Interviewer: The target is a DUF3572 domain-containing protein from Alphaproteobacteria, possibly just one domain of it: MNQELADITALQAVAYLLSDEKRISWLLGETGLSSDELRLSPDNPDILAGILDFLLAHEEILIDFCACNELDPNLLQQIRPFFPGAYQEFHTP

The starting binder is a nanobody: EVQLVESGGGLVQAGESLRLSCAASGSTSDIVDMGWYRQPPGKQREGVAAILSSDDTSYAESVKGRFAISKANAKNTVYLQMNSLRPEDTAVYYCKVLTSKALYWGQGTQVTVSS

Structure prediction before any mutation:
Amino acid sequence: MNQELADITALQAVAYLLSDEKRISWLLGETGLSSDELRLSPDNPDILAGILDFLLAHEEILIDFCACNELDPNLLQQIRPFFPGAYQEFHTP
Amino acid sequence: EVQLVESGGGLVQAGESLRLSCAASGSTSDIVDMGWYRQPPGKQREGVAAILSSDDTSYAESVKGRFAISKANAKNTVYLQMNSLRPEDTAVYYCKVLTSKALYWGQGTQVTVSS
């Protein structure tokens, strides 16, 4: 597990959400992000952190995202510390 | 799996227009968002404009009202119409494509706006 894999996985989550207009609307409404910020700065760590928190808070969508991308559902919990706002930034093993 | 070919850059005077083109090839069925970043001299790369497969558009504040992003008939080519160009628009412009797997970049095309 490293920063590069975490970045790739988080960008996959952005793409997943952007592919469904209703999920985009829900994400933006819940997180307070603007559509422009999300679309023009998809590699911004603060934005990526918000995307991951949204998915982690909504298990049904998280499972679907992971199934669509052939990812382990536990992966998002494992990559979350690589982004801002995670209090335990260093001791995940 | 996605290859990007950019064109349309060049040297123009302030107030003039340019149109950039970017053709994507490869796995185009999983493209979610297409657009443009730019890197001004000595500065970090910044987002300029993006268009979803649904044709919804986004623009950086610095270009709203002057730039227009659009897609061609095949939806695998994205255009950036740049009007009322200013010297501060001088940059290498990169095509970007976001797929379900990754964010891809073109090699860049130089745009230089002289006063």

Where do they meet?

Designer: Every structure and binding outcome here is computed, not measured. Numbering runs sequentially along each chain, without an antibody scheme. The binder's Val32 in CDR1 and Leu98 in CDR3 rest on a target helix around Ala15. Nearby, target Arg39 forms salt bridges with the binder's Asp33 and Asp56, and lies against its CDR2 residues Ala50, Leu52 and Ser58. This design is our first template, the running best that receives the edits.

Interviewer: Val32 contacts target Ala15, Leu18 and Ser19. Thr57 grazes target Arg39, and Ser100 grazes target Gln12, Ala15 and Asn69. Would you expect glutamate in place of Val32, tyrosine in place of Thr57 and valine in place of Ser100 to help engagement?

Designer: No, they should hinder it greatly. No reliable complex emerges. A charge against that largely nonpolar patch may be costly, though the edits aren't separated.

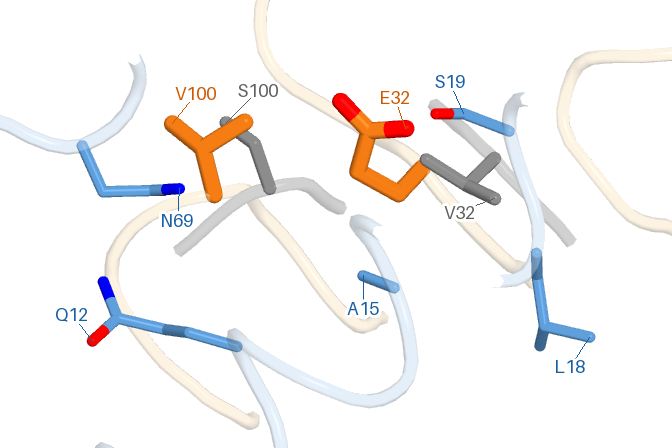
Glutamate in place of Val32 and valine in place of Ser100, old side chains gray and new orange, with target Ala15, Leu18 and Ser19 in blue. Only one of the repeated predictions is pictured each time, with dashes for its possible hydrogen bonds; a bond that most other predictions lack is treated as absent in the text.

Interviewer: Leu52 lies against target Leu18 and Arg39, and Ser58 hydrogen-bonds to target Asp36 and Arg39. Tyr59 skims target Asp36 and Leu40, and Thr99 target Ala15. With phenylalanine in place of Leu52, glycine in place of Ser58, proline in place of Tyr59 and asparagine in place of Thr99, would binding get stronger?

Designer: No, it is predicted to weaken sharply, with no settled pose. Glycine cannot make serine's side-chain bonds, and proline may distort the strand.

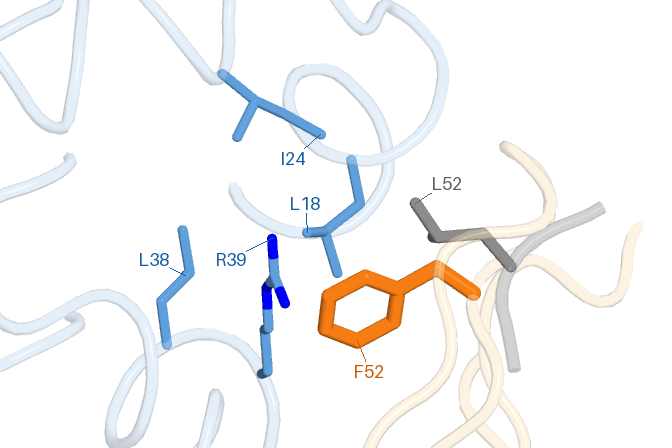
Phenylalanine in place of Leu52, with target Leu18 and Arg39.

Interviewer: Val32 sits on the target helix, Ala50 against target Arg39, and Asp56 pairs with that arginine. Evaluate the effect on affinity of threonine in place of Val32, glutamate in place of Ala50 and asparagine in place of Asp56.

Designer: Predicted affinity decreases steeply, and the binder's placement becomes uncertain. Glutamate may be too large for alanine's space, and asparagine cannot keep the salt bridge.

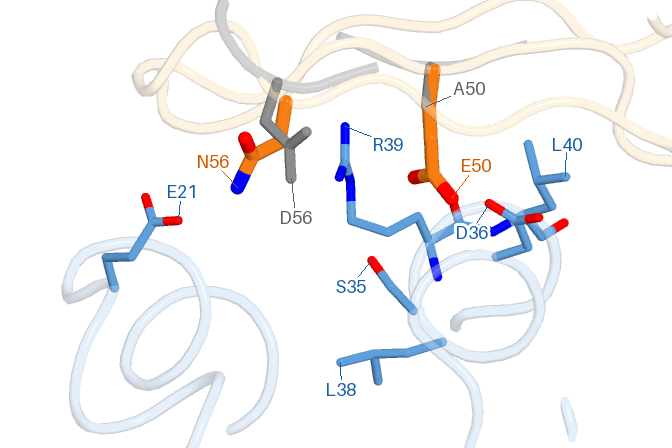
Glutamate in place of Ala50 and asparagine in place of Asp56, overlaid on the template's pose, with target Glu21 and Arg39.

Interviewer: Leu98 rests on target Ala15. How would alanine in place of Leu98 change engagement?

Designer: It greatly weakens modelled engagement. This edit alone leaves no dependable pose, suggesting that leucine's nonpolar reach anchors CDR3 to the helix.

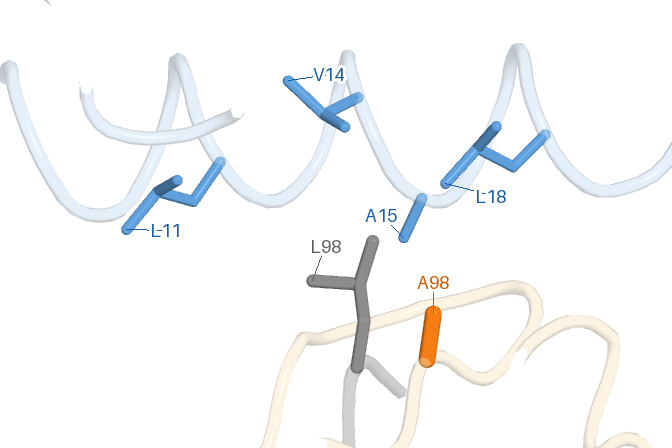
Alanine in place of Leu98, with target Leu11, Val14 and Ala15.

Interviewer: Leu52 contacts target Leu18 and Arg39, Lys101 grazes target Ile8 and Gln12, and Ala102 has no steady partner. Do glutamate in place of Leu52, arginine in place of Lys101 and asparagine in place of Ala102 make a better binder?

Designer: Yes, the predictions say so, and this becomes the template. Glu52 forms a salt bridge with target Arg39, Arg101 makes a backbone hydrogen bond with target Gln12, and Asn102 brushes target Ile8 and Leu11. Binder Leu103 gains contact with target Asp43. Together these apparently outweigh losing binder Asp56's backbone bond to target Arg39 and binder Lys64's salt bridge to target Asp36.

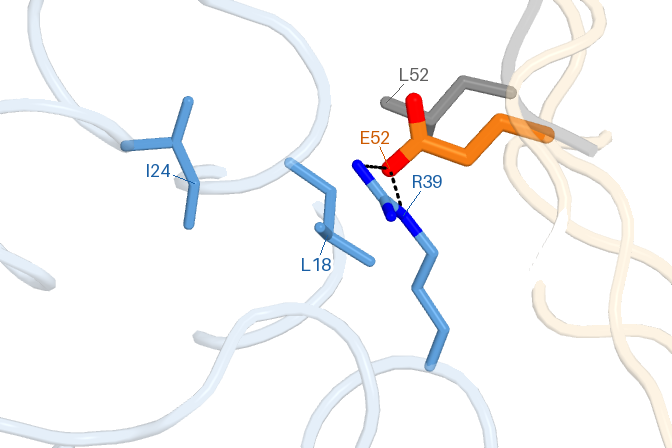
Glutamate in place of Leu52, with target Leu18 and Arg39.

Interviewer: Thr99 and Ser100 skim the target helix, while Leu103 meets target Leu11, Pro42 and Asp43. Would you expect isoleucine in place of Thr99, histidine in place of Ser100 and phenylalanine in place of Leu103 to help?

Designer: No, they should hinder engagement badly. The added bulk may crowd CDR3, but there is no trustworthy pose to confirm it.

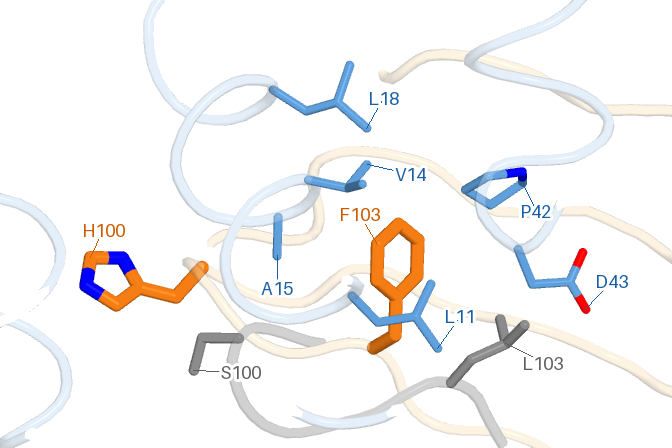
Phenylalanine in place of Leu103 and histidine in place of Ser100, with target Leu11, Ala15 and Pro42.

Interviewer: Ser58 bonds to target Asp36 and Arg39, and Lys96 to that arginine's backbone. Tyr59 grazes target Leu40, and Leu98 contacts target Ala15. With tryptophan in place of Ser58, valine in place of both Tyr59 and Lys96, and phenylalanine in place of Leu98, would binding strengthen?

Designer: No, it should weaken severely. No convincing complex forms, perhaps because two hydrogen-bonding side chains disappear while two large rings arrive.

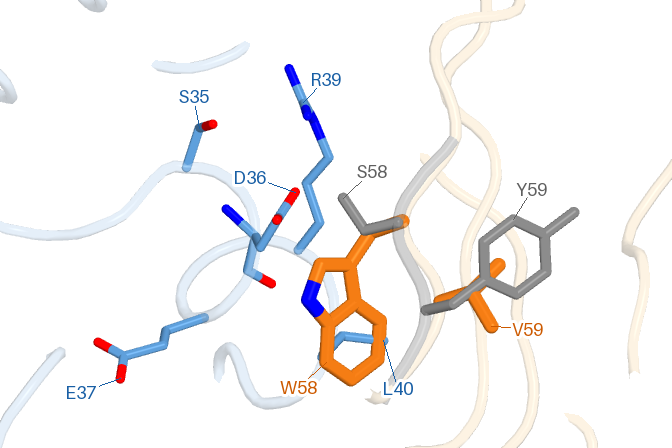
Tryptophan in place of Ser58 and valine in place of Tyr59, overlaid on the template's pose, with target Asp36 and Leu40.

Interviewer: In this template, Asp33 only brushes target Arg39. Evaluate the effect of asparagine in place of Asp33.

Designer: Predicted affinity increases, and the edit joins the template. Asn33 hydrogen-bonds to target Arg39's backbone, plausibly because an amide can donate a hydrogen bond where aspartate cannot. The binder's Tyr37 bonds to target Leu40's backbone and its Ala50 meets that leucine, though its Ser58 loses the bond to Arg39.

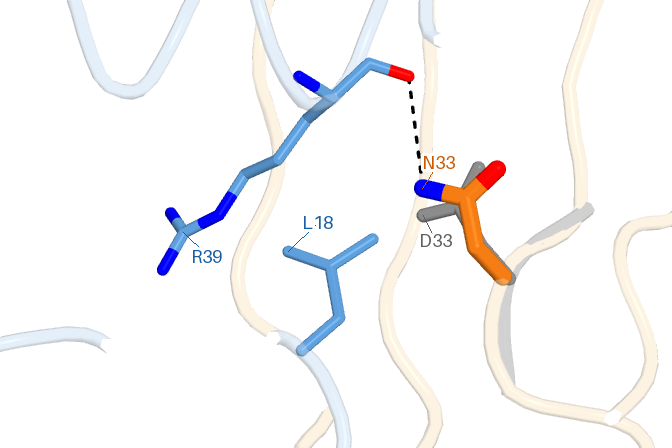
Asparagine in place of Asp33, with target Leu18 and Arg39.

Interviewer: Val32 and Leu98 rest on target Ala15, Ser100 skims it, and Tyr59 skims target Leu40. How would threonine in place of Val32, glycine in place of both Tyr59 and Ser100, and phenylalanine in place of Leu98 change engagement?

Designer: Computed engagement weakens drastically, leaving no clear pose. Altering two helix contacts may spoil the fit, and glycines may loosen the backbone.

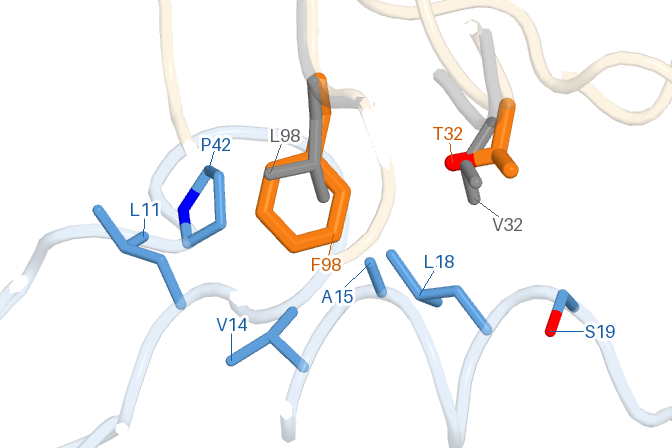
Phenylalanine in place of Leu98 and threonine in place of Val32, overlaid on the template's pose, with target Ala15 and Leu18.

Interviewer: Ala50 nestles against target Arg39 and Leu40, while Thr99 and Ser100 graze target Ala15. Do tryptophan in place of Ala50, methionine in place of Thr99 and valine in place of Ser100 make a better binder?

Designer: No, a far worse one is predicted, without a reliable placement. I suspect there is no room for tryptophan, although that edit isn't isolated.

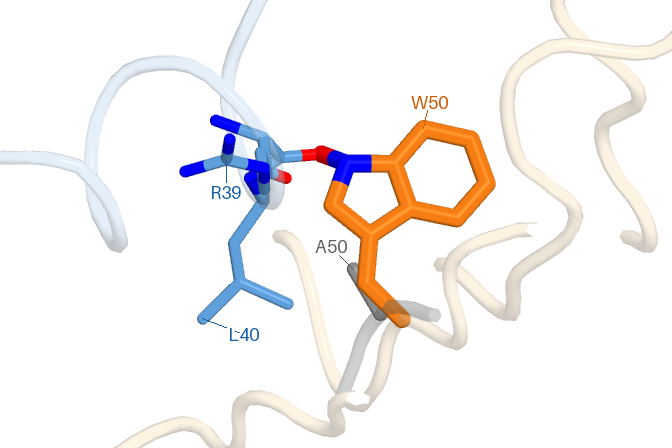
Tryptophan in place of Ala50, with target Arg39 and Leu40.

Interviewer: Asn33 and Lys96 bond to target Arg39's backbone, Ala50 lies against that residue, and Val32 contacts target Ala15 and Leu18. Would you expect phenylalanine in place of Val32, aspartate in place of Asn33, tryptophan in place of Ala50 and glutamate in place of Lys96 to help?

Designer: No, they should hinder engagement greatly. The complex is unresolved. Two hydrogen-bond donors become acids, and the rings probably add crowding.

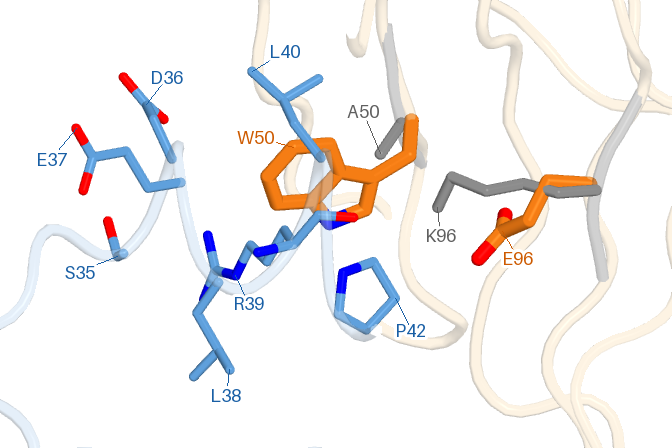
Tryptophan in place of Ala50 and glutamate in place of Lys96, overlaid on the template's pose, with target Arg39, Leu40 and Pro42.

Interviewer: Val32 and Ala50 have those same contacts, and Ser58 bonds to target Asp36. With methionine in place of Val32, glutamine in place of Ala50 and asparagine in place of Ser58, would binding get stronger?

Designer: No, it is expected to weaken sharply, with no credible pose. All three side chains grow, possibly holding the surfaces apart.

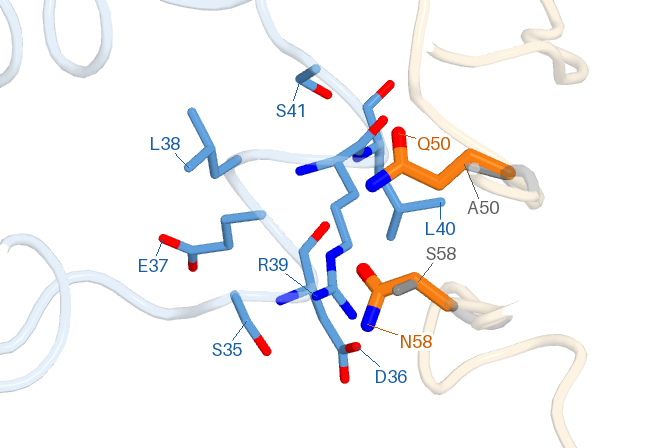
Glutamine in place of Ala50 and asparagine in place of Ser58, overlaid on the template's pose, with target Asp36, Arg39 and Leu40.

Interviewer: Thr28, in CDR1, has no steady target contact. Evaluate the effect of valine in place of Thr28.

Designer: There is no discernible effect on predicted affinity. Valine makes no lasting contact either, which probably explains it. The template stays.

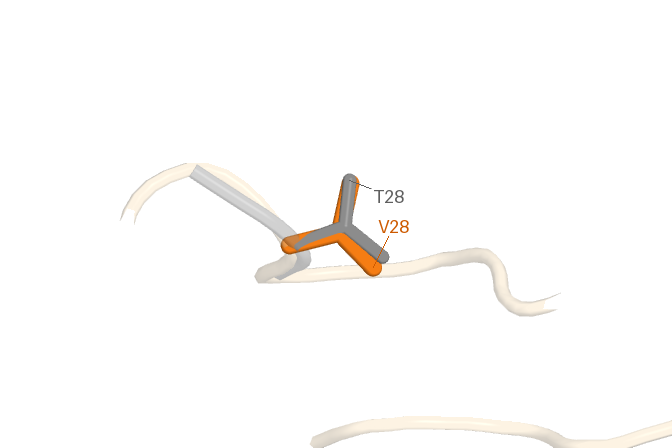
Valine in place of Thr28, with no target residue close enough to draw.

Interviewer: Thr28 remains off the interface, Asn33 and Lys96 bond to target Arg39's backbone, and Ser100 skims the target helix. How would valine in place of both Thr28 and Lys96, leucine in place of Asn33 and arginine in place of Ser100 change engagement?

Designer: They strengthen modelled engagement, and all four enter the template. Leu33 lies against target Arg39 and Pro42, Arg100 hydrogen-bonds to target Ser19, and neither valine makes steady contact. Binder Ser58 regains its bond to target Arg39, and binder Leu98 reaches target Val14. Nonpolar packing may compensate for the two lost backbone bonds, but no single edit can take the credit.

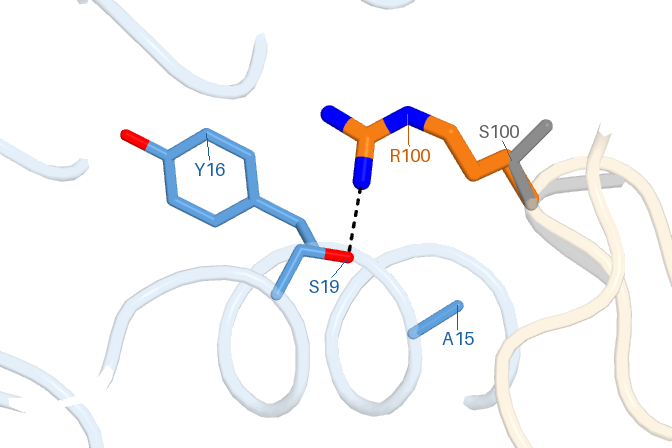
Arginine in place of Ser100, with target Ala15, Tyr16 and Ser19.

Interviewer: Arg100 now bonds to target Ser19. Does proline in place of Arg100 make a better binder?

Designer: No, it is predicted to be about the same, so arginine stays. Proline only grazes target Gln12, Ala15 and Asn69. Binder Leu98 loses contact with target Leu11, and binder Arg101 its bond to Gln12. The contacts don't explain why these losses cost so little.

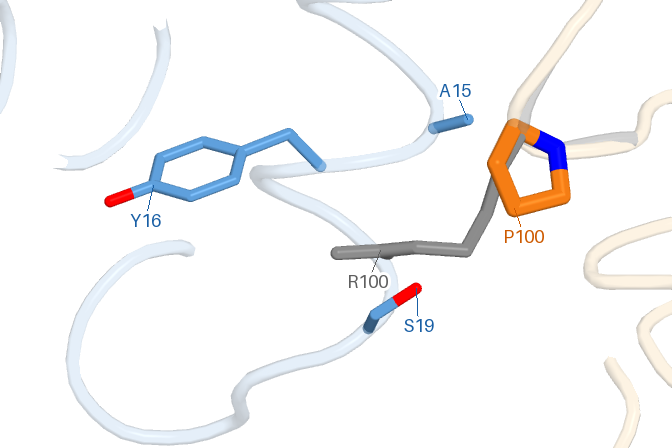
Proline in place of Arg100, with target Ala15, Tyr16 and Ser19.

Interviewer: Tyr59 lightly touches target Leu40. Would you expect aspartate in place of Tyr59 to help?

Designer: No, predicted engagement seems unaffected, and the template stands. Aspartate makes the same glancing contact, suggesting a peripheral position, though binder Asn102 loses its packing against target Ile8.

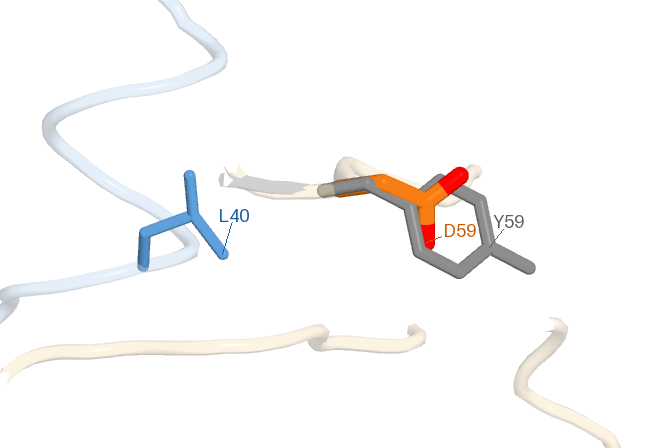
Aspartate in place of Tyr59, with target Leu40.

Interviewer: Tyr59 brushes target Leu40, Leu98 fits against target Leu11, Val14 and Ala15, and Asn102 meets target Ile8. With glutamine in place of Tyr59, phenylalanine in place of Leu98 and serine in place of Asn102, would binding strengthen?

Designer: No, it should weaken greatly. Phe98 trades target Leu11 for Pro42, Ser102 has no steady partner, and binder Leu103 loses target Asp43. The binder's Val32 and Arg100 gain packing on target Ser19, apparently too little to compensate. The ring may shift how CDR3 sits.

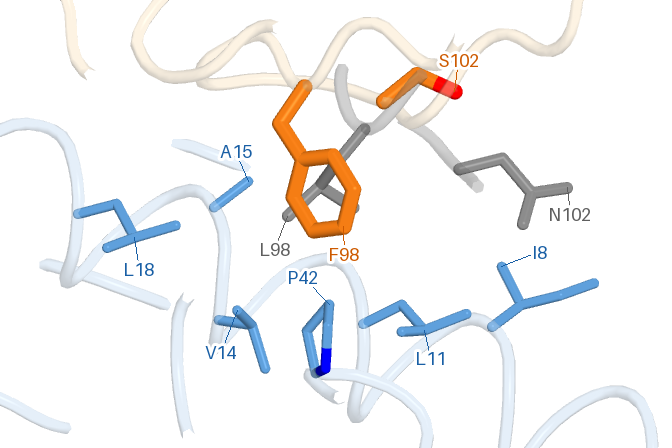
Phenylalanine in place of Leu98 and serine in place of Asn102, with target Ile8, Leu11, Val14 and Pro42.

Interviewer: Leu33 contacts target Arg39 and Pro42, Arg101 bonds to target Gln12, and Asn102 meets target Ile8. Evaluate the effect of glutamate in place of Leu33, lysine in place of Arg101 and alanine in place of Asn102.

Designer: Computed affinity decreases steeply. Glu33 touches target Arg39 without a salt bridge and loses Pro42. Lys101 keeps the backbone bond, but Ala102 loses target Ile8. Binder Leu98 parts from target Leu11 and Val14, and binder Asp56 sits near the like-charged target Glu21. Reduced packing is a likely cause.

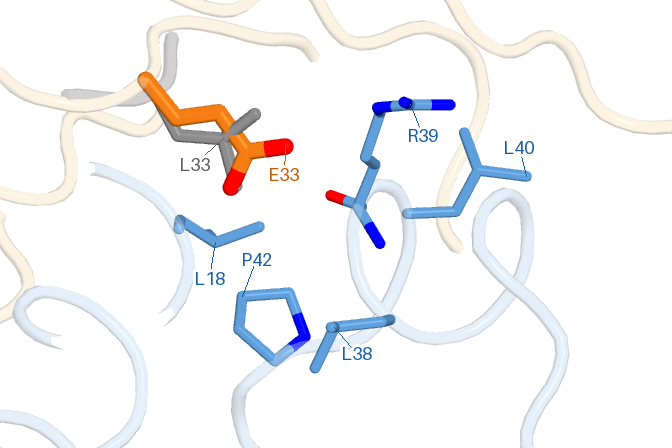
Glutamate in place of Leu33, with target Arg39 and Pro42.

Interviewer: Which design is best overall?

Designer: The current template, with Val28, Leu33, Glu52, Val96, Arg100, Arg101 and Asn102. It has a confidently modelled interface and is predicted to bind far better than the start: EVQLVESGGGLVQAGESLRLSCAASGSVSDIVLMGWYRQPPGKQREGVAAIESSDDTSYAESVKGRFAISKANAKNTVYLQMNSLRPEDTAVYYCVVLTRRNLYWGQGTQVTVSS

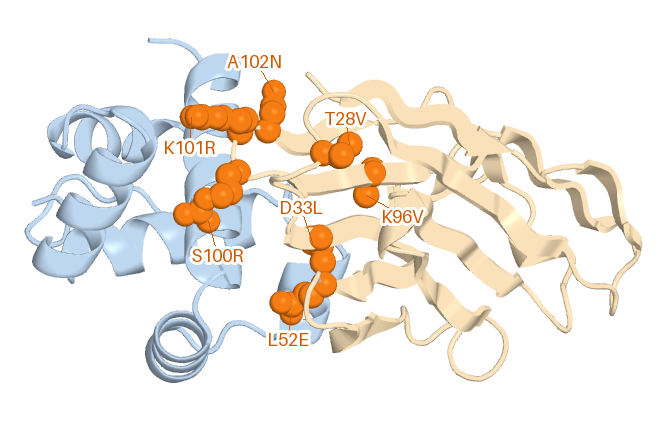
The final complex, target pale blue and binder pale orange, with side chains that differ from the start as orange spheres.

Interviewer: What does this target want from a binder?

Designer: The predictions favor aliphatic side chains on the target helix: binder Val32, Leu103 and especially Leu98, where alanine alone is very damaging. Around target Arg39, they favor a small Ala50, a hydrogen-bonding Ser58, an acidic Glu52 and an uncharged residue at binder position 33, either asparagine or, alongside Val96, leucine. Binder Tyr37 holds target Leu40, Pro42 and Asp43, while Arg101 and Asn102 extend the contact to target Gln12 and Ile8.

Binder positions 28, 59 and 100 each tolerate the single edit tried. The predictions argue against shrinking Leu98 and, less certainly because the edits come in groups, against replacing Val32, enlarging positions 50 or 58, or putting aromatic rings at 98 or 103.